Researcher: The target is the plant MO25-like protein At5g47540: IRLLVWFQFFTEYNSKLLESSNYITRRQAVKLLADMLLDRSNSAVMTRYVSSRDNLRILMNLLRESSKSIQIEAFHVFKLFAANHNKPPDIVSILIANRSKLLRLFADFKTDKEDEQFEADKAQVIKEIAALEPKDIK

The starting design is an 82-residue minibinder: RKKREEEKKRRKAAGDDDSDDEEDFLEFLKEMFGEALAEAVEAAKKGDDDDDDEGKMTEEDVKEYYGTLMDLLEKFKEAVSQ

The two are predicted to dock like this:
Amino acid sequence: IRLLVWFQFFTEYNSKLLESSNYITRRQAVKLLADMLLDRSNSAVMTRYVSSRDNLRILMNLLRESSKSIQIEAFHVFKLFAANHNKPPDIVSILIANRSKLLRLFADFKTDKEDEQFEADKAQVIKEIAALEPKDIK
Amino acid sequence: RKKREEEKKRRKAAGDDDSDDEEDFLEFLKEMFGEALAEAVEAAKKGDDDDDDEGKMTEEDVKEYYGTLMDLLEKFKEAVSQ
């Protein structure tokens, strides 16, 4: 896989869709993104996606939107970053630098519906973020 | 769909995975973008979707989303062919 081709794709996806001024475009784009990355046939794409600091920044911004629909889909993408056992040093650094903000955001993140799987996923992400250490940056 | 999935498995098993990932993703995008747009069109016709959020999806919203997705797909096709 050529890194430049993937970089170009997600640079445009981020700027034209996920950061669109149109709420509907953003909402549909983050839902589509989650579907793309969670599809087993795209494991190579997902691996590259979670290695990019630009992509992480976009997801962290989407997690702070007021729309629950956007927040839920952004969370499904974000947990891929948290679950990556081979996090690049710059990803670990960003997560540690924003750890307290992320943990506060997840503590406040409630759904109106009882959803045991969502709560279990959230607890696991909180655990992963809380356990990051500066030695993991190397 | 099953045929594409089986072909992908055979190539990975053979370690022949380097040059075709871009083409495989392009084919996936064509299919997935098509499905996503069909869902958006259907939601706009009902005037609602599953989302409790405010913004009702209009046909104009769908056209903007569609145009942006198709522009992205065309750019990716160009990049893959280079």

Where do they meet?

Modeller: All structures and outcomes here are computed, with nothing measured in a lab. The binder's second and third helices cover a mostly helical surface that includes the target's hydrophobic Val5, Trp6, Phe9, Leu17, Leu32 and Met36. An acidic loop between those binder helices reaches target Arg27.

Researcher: What does valine in place of the binder's Lys56 do?

Modeller: Predicted binding stays about the same. Either side chain at this loop position only grazes target Ile24, and valine also brushes target Arg27, so there seems little to gain or lose. The starting design remains the current lead.

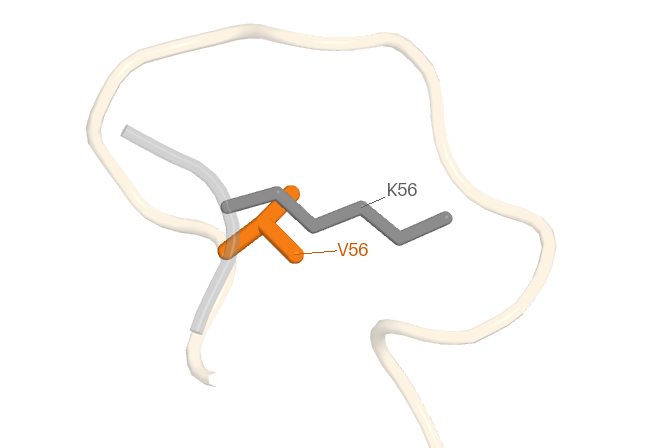
Valine in place of binder Lys56, with the old side chain gray and the new one orange; target residues, blue in close-ups, are too distant to appear here. In every panel, a dashed line is a polar contact in that particular model; the discussion ignores those that don't recur across predictions.

Researcher: And glutamate in place of Leu72, in the third helix?

Modeller: This mutant is expected to bind comparably and is not kept. Leucine rests against target Phe9, Glu12 and Tyr13, whereas glutamate lies against target Glu12 and Lys16. Lost aromatic contacts and neighbouring negative charges look costly, though the lysine's positive charge may compensate.

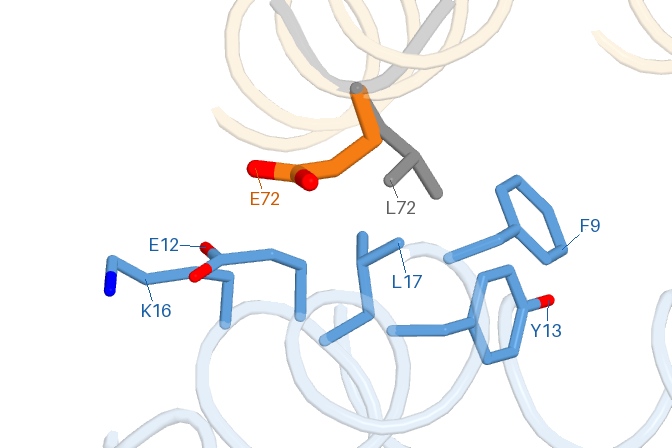
Glutamate in place of binder Leu72, with target Phe9, Glu12, Tyr13 and Lys16.

Researcher: What about isoleucine in place of Thr68, on the same helix?

Modeller: That is expected to be a stronger binder, and it becomes the current lead. Both side chains touch target Lys16 and Leu17. With the partners unchanged, the likely benefit is that a larger, wholly nonpolar group better suits the leucine and the lysine's hydrocarbon stem.

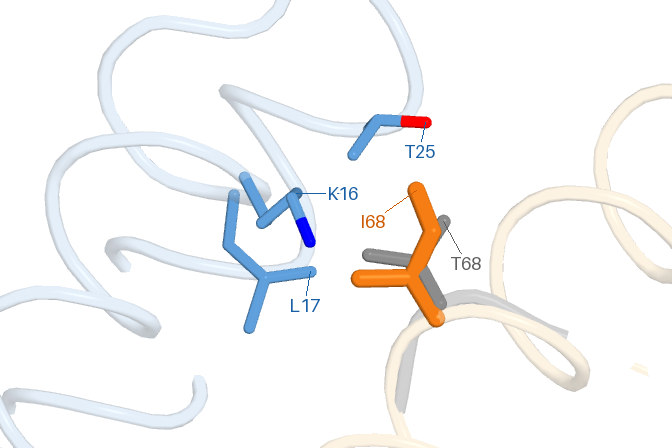
Isoleucine in place of binder Thr68, with target Lys16, Leu17 and Thr25.

Researcher: Suppose the binder has lysine in place of Met32, plus threonine back in place of Ile68?

Modeller: No real change in binding is predicted, so neither mutation carries forward. In the second helix, lysine keeps methionine's contacts with target Leu32 and Asp35 and adds a salt bridge to that aspartate. Threonine still meets target Lys16 and Leu17. The new charge pair may offset giving up isoleucine.

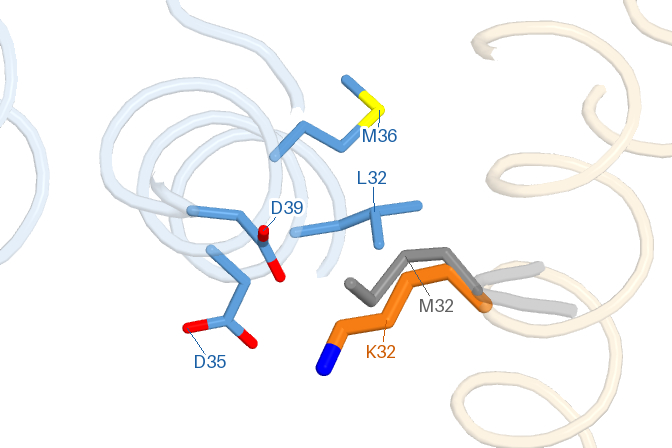
Lysine in place of binder Met32, with target Leu32, Asp35, Met36 and Asp39.

Researcher: How does arginine in place of Lys8, in the first helix, fare?

Modeller: Expected binding matches the current lead, which stays. The positive charge is preserved, and neither side chain makes lasting contact with the target.

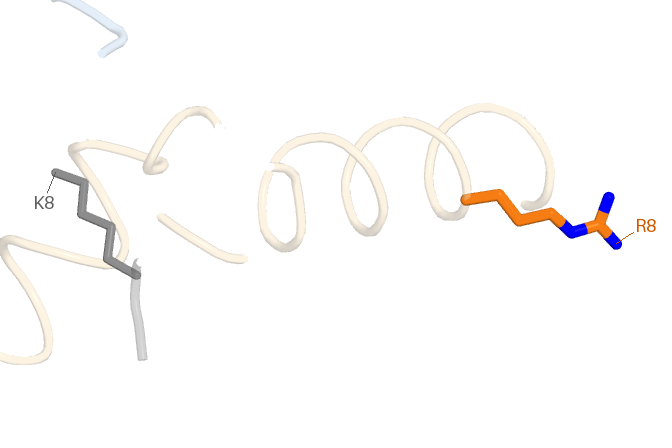
Arginine in place of binder Lys8, with the old binder overlaid on the new pose and no target residue near enough to show.

Researcher: And leucine in place of Ala36, in the second helix?

Modeller: A stronger binder is expected, making this the current lead. Like alanine, leucine touches target Leu32, but it offers more hydrophobic surface and may fill the space better. Elsewhere, binder Tyr65 gains contact with target Thr25 and Ala29 while binder Leu69 leaves target Leu17, so part of the effect could be indirect.

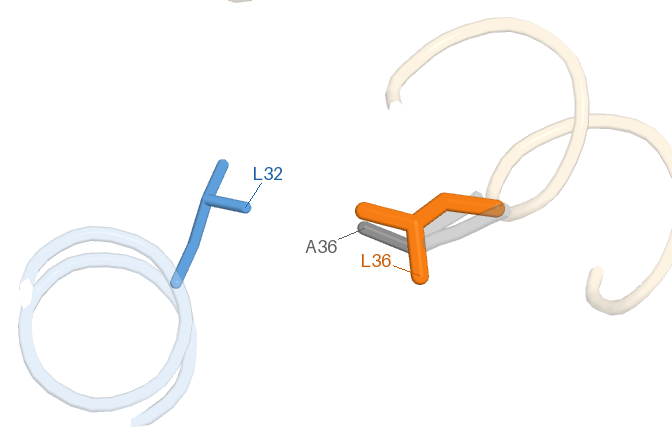
Leucine in place of binder Ala36, with target Leu32.

Researcher: What comes of tyrosine in place of the binder's Asp21, together with methionine in place of its Lys56?

Modeller: The pair leaves predicted binding essentially unchanged and is dropped. In the second helix, aspartate touches target Ala44; tyrosine also reaches target Trp6 and Val45 and hydrogen-bonds to target Arg48. Methionine in the loop only skims target Ile24, as lysine does. The contacts don't explain why tyrosine's wider reach brings no gain.

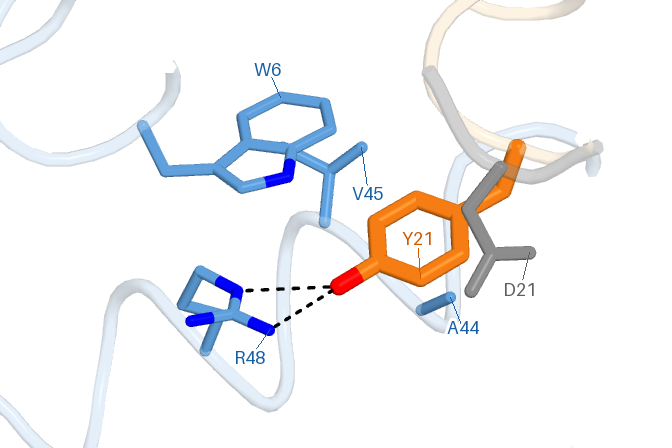
Tyrosine in place of binder Asp21, with target Trp6, Ala44, Val45 and Arg48.

Researcher: What about glutamate in place of Asp18, also in the second helix?

Modeller: It is expected to be an equivalent binder, so the current lead holds. Both acids form a salt bridge with target Arg48. The longer glutamate also touches target Arg2, which apparently adds little.

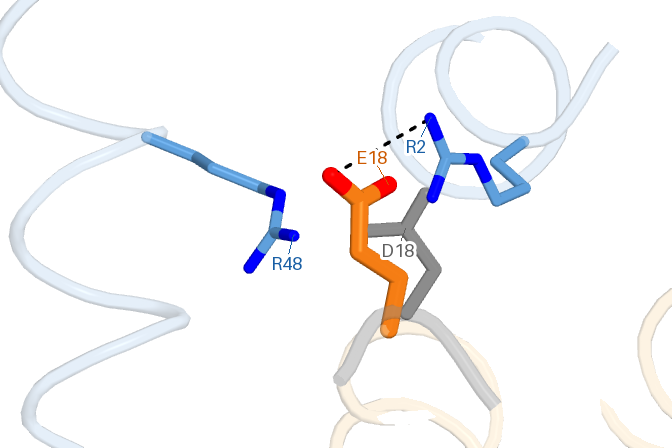
Glutamate in place of binder Asp18, with target Arg2 and Arg48.

Researcher: And glutamine in place of Asp53, in the binder's loop?

Modeller: Binding is predicted to be similar, and aspartate stays. Its hydrogen bond to target Ser69 disappears in the mutant, where glutamine finds no regular partner. Neighbours may make up for that: binder Asp52 gains a salt bridge with target Arg27, and binder Glu54 hydrogen-bonds to the backbone of target Ser69.

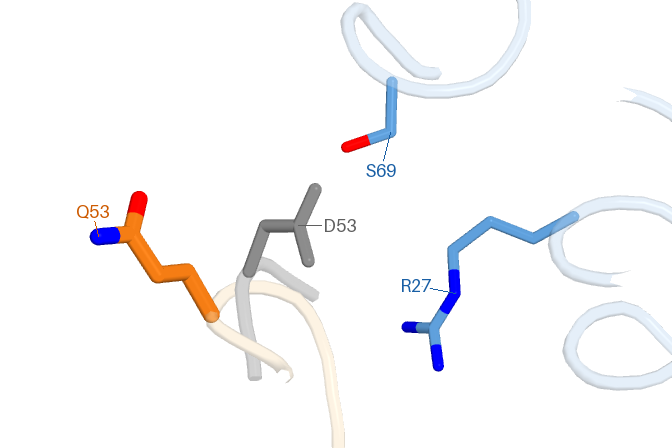
Glutamine in place of binder Asp53, with target Arg27 and Ser69.

Researcher: What happens with tyrosine in place of Leu29, in the second helix?

Modeller: This mutant is expected to be a far weaker binder and is set aside. Leucine sits against target Phe9, but tyrosine holds no consistent contact. The whole binder shifts, and its Glu22 loses target Trp6 while its Phe25 loses target Asn42. A bulky ring with a polar tip probably cannot fit where leucine does.

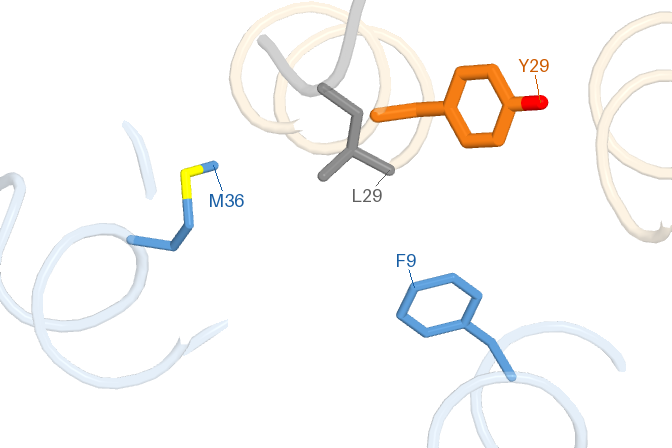
Tyrosine in place of binder Leu29, with target Phe9 and Met36.

Researcher: How about histidine in place of Phe28 on that helix, with proline in place of Asp52 in the loop?

Modeller: The prediction is a much weaker binder, so neither is kept. Phenylalanine lies across target Met36, Asp39 and Asn42; the smaller, more polar histidine retains only Asp39, with a hydrogen bond. Binder position 52 has no stable target contact before or after. Lost aromatic packing is a plausible cause, but proline could also distort the loop, and the two effects can't be separated.

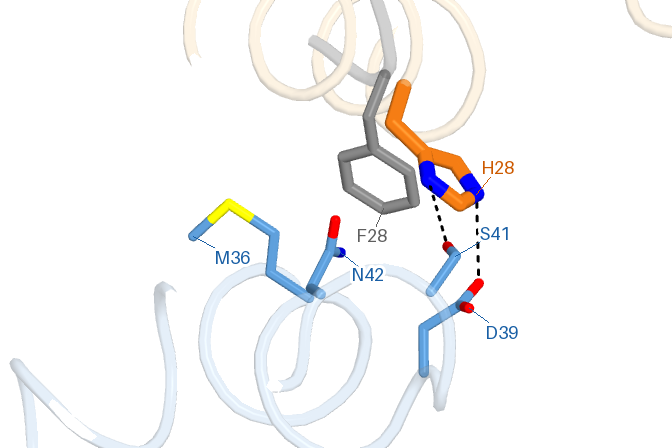
Histidine in place of binder Phe28, with target Met36, Asp39, Ser41 and Asn42.

Researcher: And valine in place of Phe33, in the second helix?

Modeller: Expected binding is much the same, and the current lead stands. Phenylalanine leans on target Leu32, which valine hardly reaches. The ring seems dispensable, perhaps because new contacts compensate, such as binder Phe25 with target Met36.

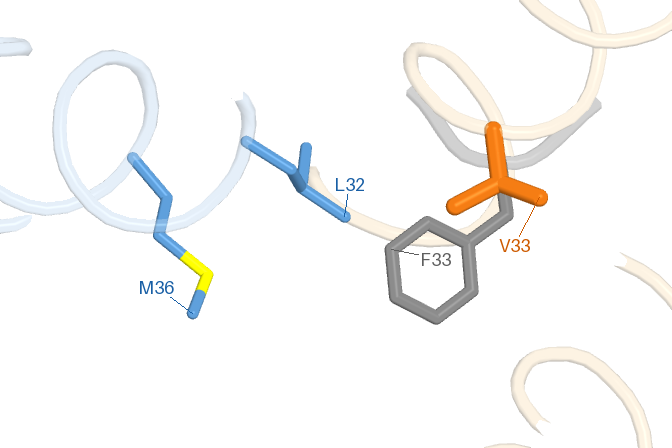
Valine in place of binder Phe33, with target Leu32 and Met36.

Researcher: What does glutamine in place of Tyr65 do in the third helix?

Modeller: It is expected to make a far weaker binder, so tyrosine stays. Tyrosine nestles among target Leu17, Thr25, Gln28 and Ala29 and hydrogen-bonds to the backbone of Gln28. Glutamine keeps only the packing against Gln28, and binder Glu64 loses its hydrogen bond to target Asn22. The ring probably anchors this region in a way a flexible amide cannot.

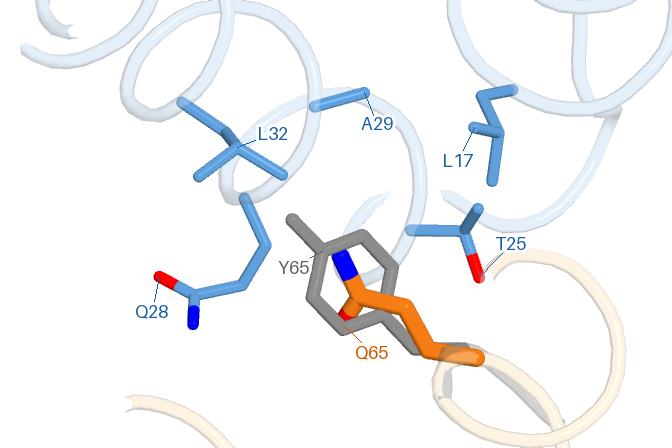
Glutamine in place of binder Tyr65, with target Leu17, Thr25, Gln28 and Ala29.

Researcher: And isoleucine in place of Val80, near that helix's end?

Modeller: The mutation is neutral for predicted binding and is not adopted. Valine lightly brushes target Arg2 and Val5. Isoleucine hydrogen-bonds to that arginine through its own backbone, an interaction that needs no larger side chain.

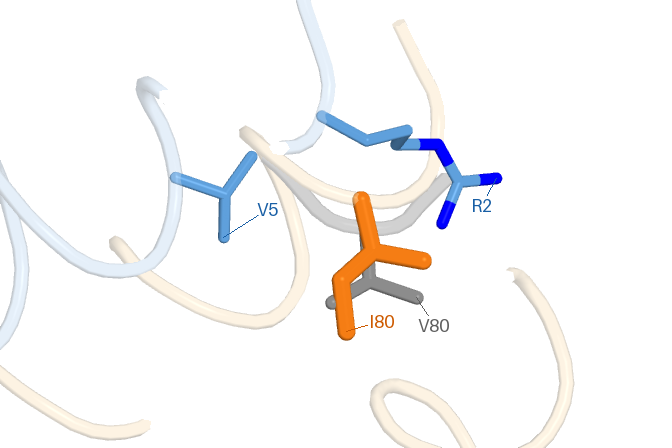
Isoleucine in place of binder Val80, with target Arg2 and Val5.

Researcher: What if the binder carries glutamine in place of Glu54 and proline in place of Leu72?

Modeller: A much weaker binder is expected, and both mutations are discarded. In the loop, glutamine trades hydrogen bonds to target Tyr23 and Ser67 for bonds to target Ser66, while still touching both former partners. Proline keeps target Phe9 but loses Glu12 and Tyr13. Since glutamate is tolerated at binder position 72 in the starting design, proline's tendency to break helices is a likelier cause than the missing leucine, though neither mutation is seen alone.

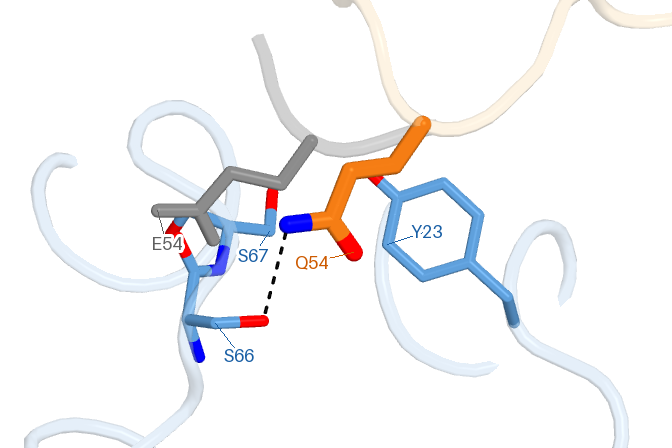
Glutamine in place of binder Glu54, with target Tyr23, Ser66 and Ser67 and the old binder overlaid on the new pose.

Researcher: How about arginine in place of the binder's Lys8, combined with leucine in place of its Ala40?

Modeller: This mutant is expected to be a stronger binder and becomes the current lead, with both mutations. Neither original residue reliably touches the target. Arginine now grazes target Ser41, and leucine, in the second helix, grazes target Gln28. Binder Leu69 regains target Leu17, while binder Leu36 loses target Leu32. Arginine alone is neutral on an earlier lead, which hints at leucine or the combination, but such faint contacts don't settle it.

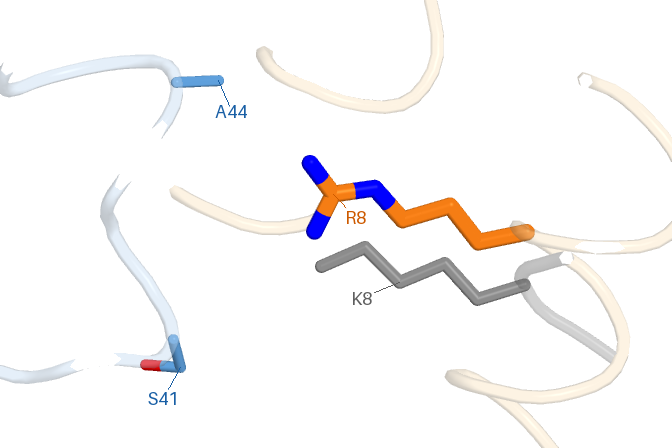
Arginine in place of binder Lys8, with target Ser41 and Ala44.

Researcher: And glutamate in place of the binder's Asp18 on this lead?

Modeller: Predicted binding is level, so aspartate stays. Here neither acid keeps a contact with the target, leaving the extra length no evident role.

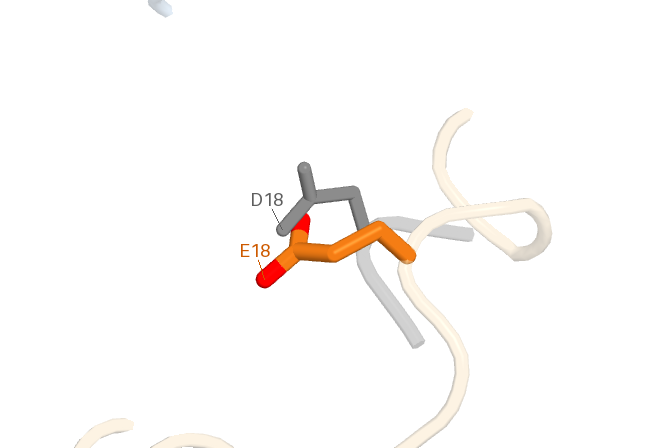
Glutamate in place of binder Asp18, with the old binder overlaid on the new pose and no target residue close enough to draw.

Researcher: Which design comes out best overall?

Modeller: The one with arginine in place of Lys8, leucine in place of both Ala36 and Ala40, and isoleucine in place of Thr68. It is expected to be a far stronger binder than the start, and its interface is predicted with confidence. Its sequence is: RKKREEERKRRKAAGDDDSDDEEDFLEFLKEMFGELLAELVEAAKKGDDDDDDEGKMTEEDVKEYYGILMDLLEKFKEAVSQ

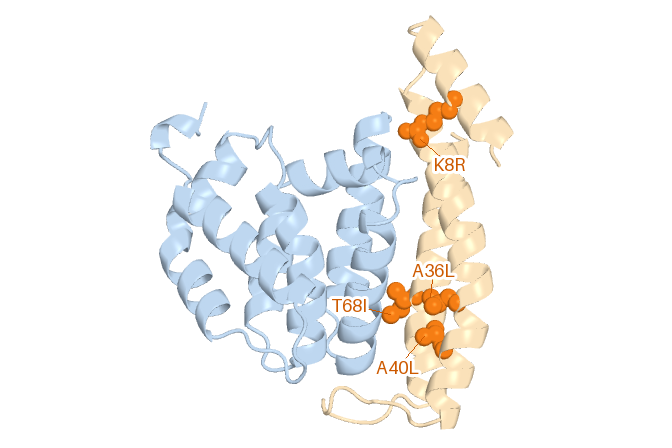
The whole final complex, with the target pale blue, the binder pale orange and side chains that differ from the start as orange spheres.

Researcher: So what does this target want from a binder?

Modeller: The predictions favor a hydrophobic face spanning two helices. The clearest needs are binder Tyr65, whose ring and hydroxyl engage the region around target Gln28, and an aliphatic side chain like binder Leu29 against target Phe9. An aromatic ring at binder position 28, beside target Met36, probably matters too. Binder Phe25 and Phe76 also meet target Trp6 and Phe9, though no mutant tests them.

Around that core, predicted gains come with larger aliphatic side chains: isoleucine at binder position 68 by target Leu17, leucine at 36 near target Leu32, and possibly leucine at 40. Extra polar contacts at the edges and most loop mutations bring no clear benefit. The predictions argue against tyrosine at binder position 29, against trading its Tyr65 ring for a smaller polar group and, less certainly, against histidine at its position 28 or proline within its third helix.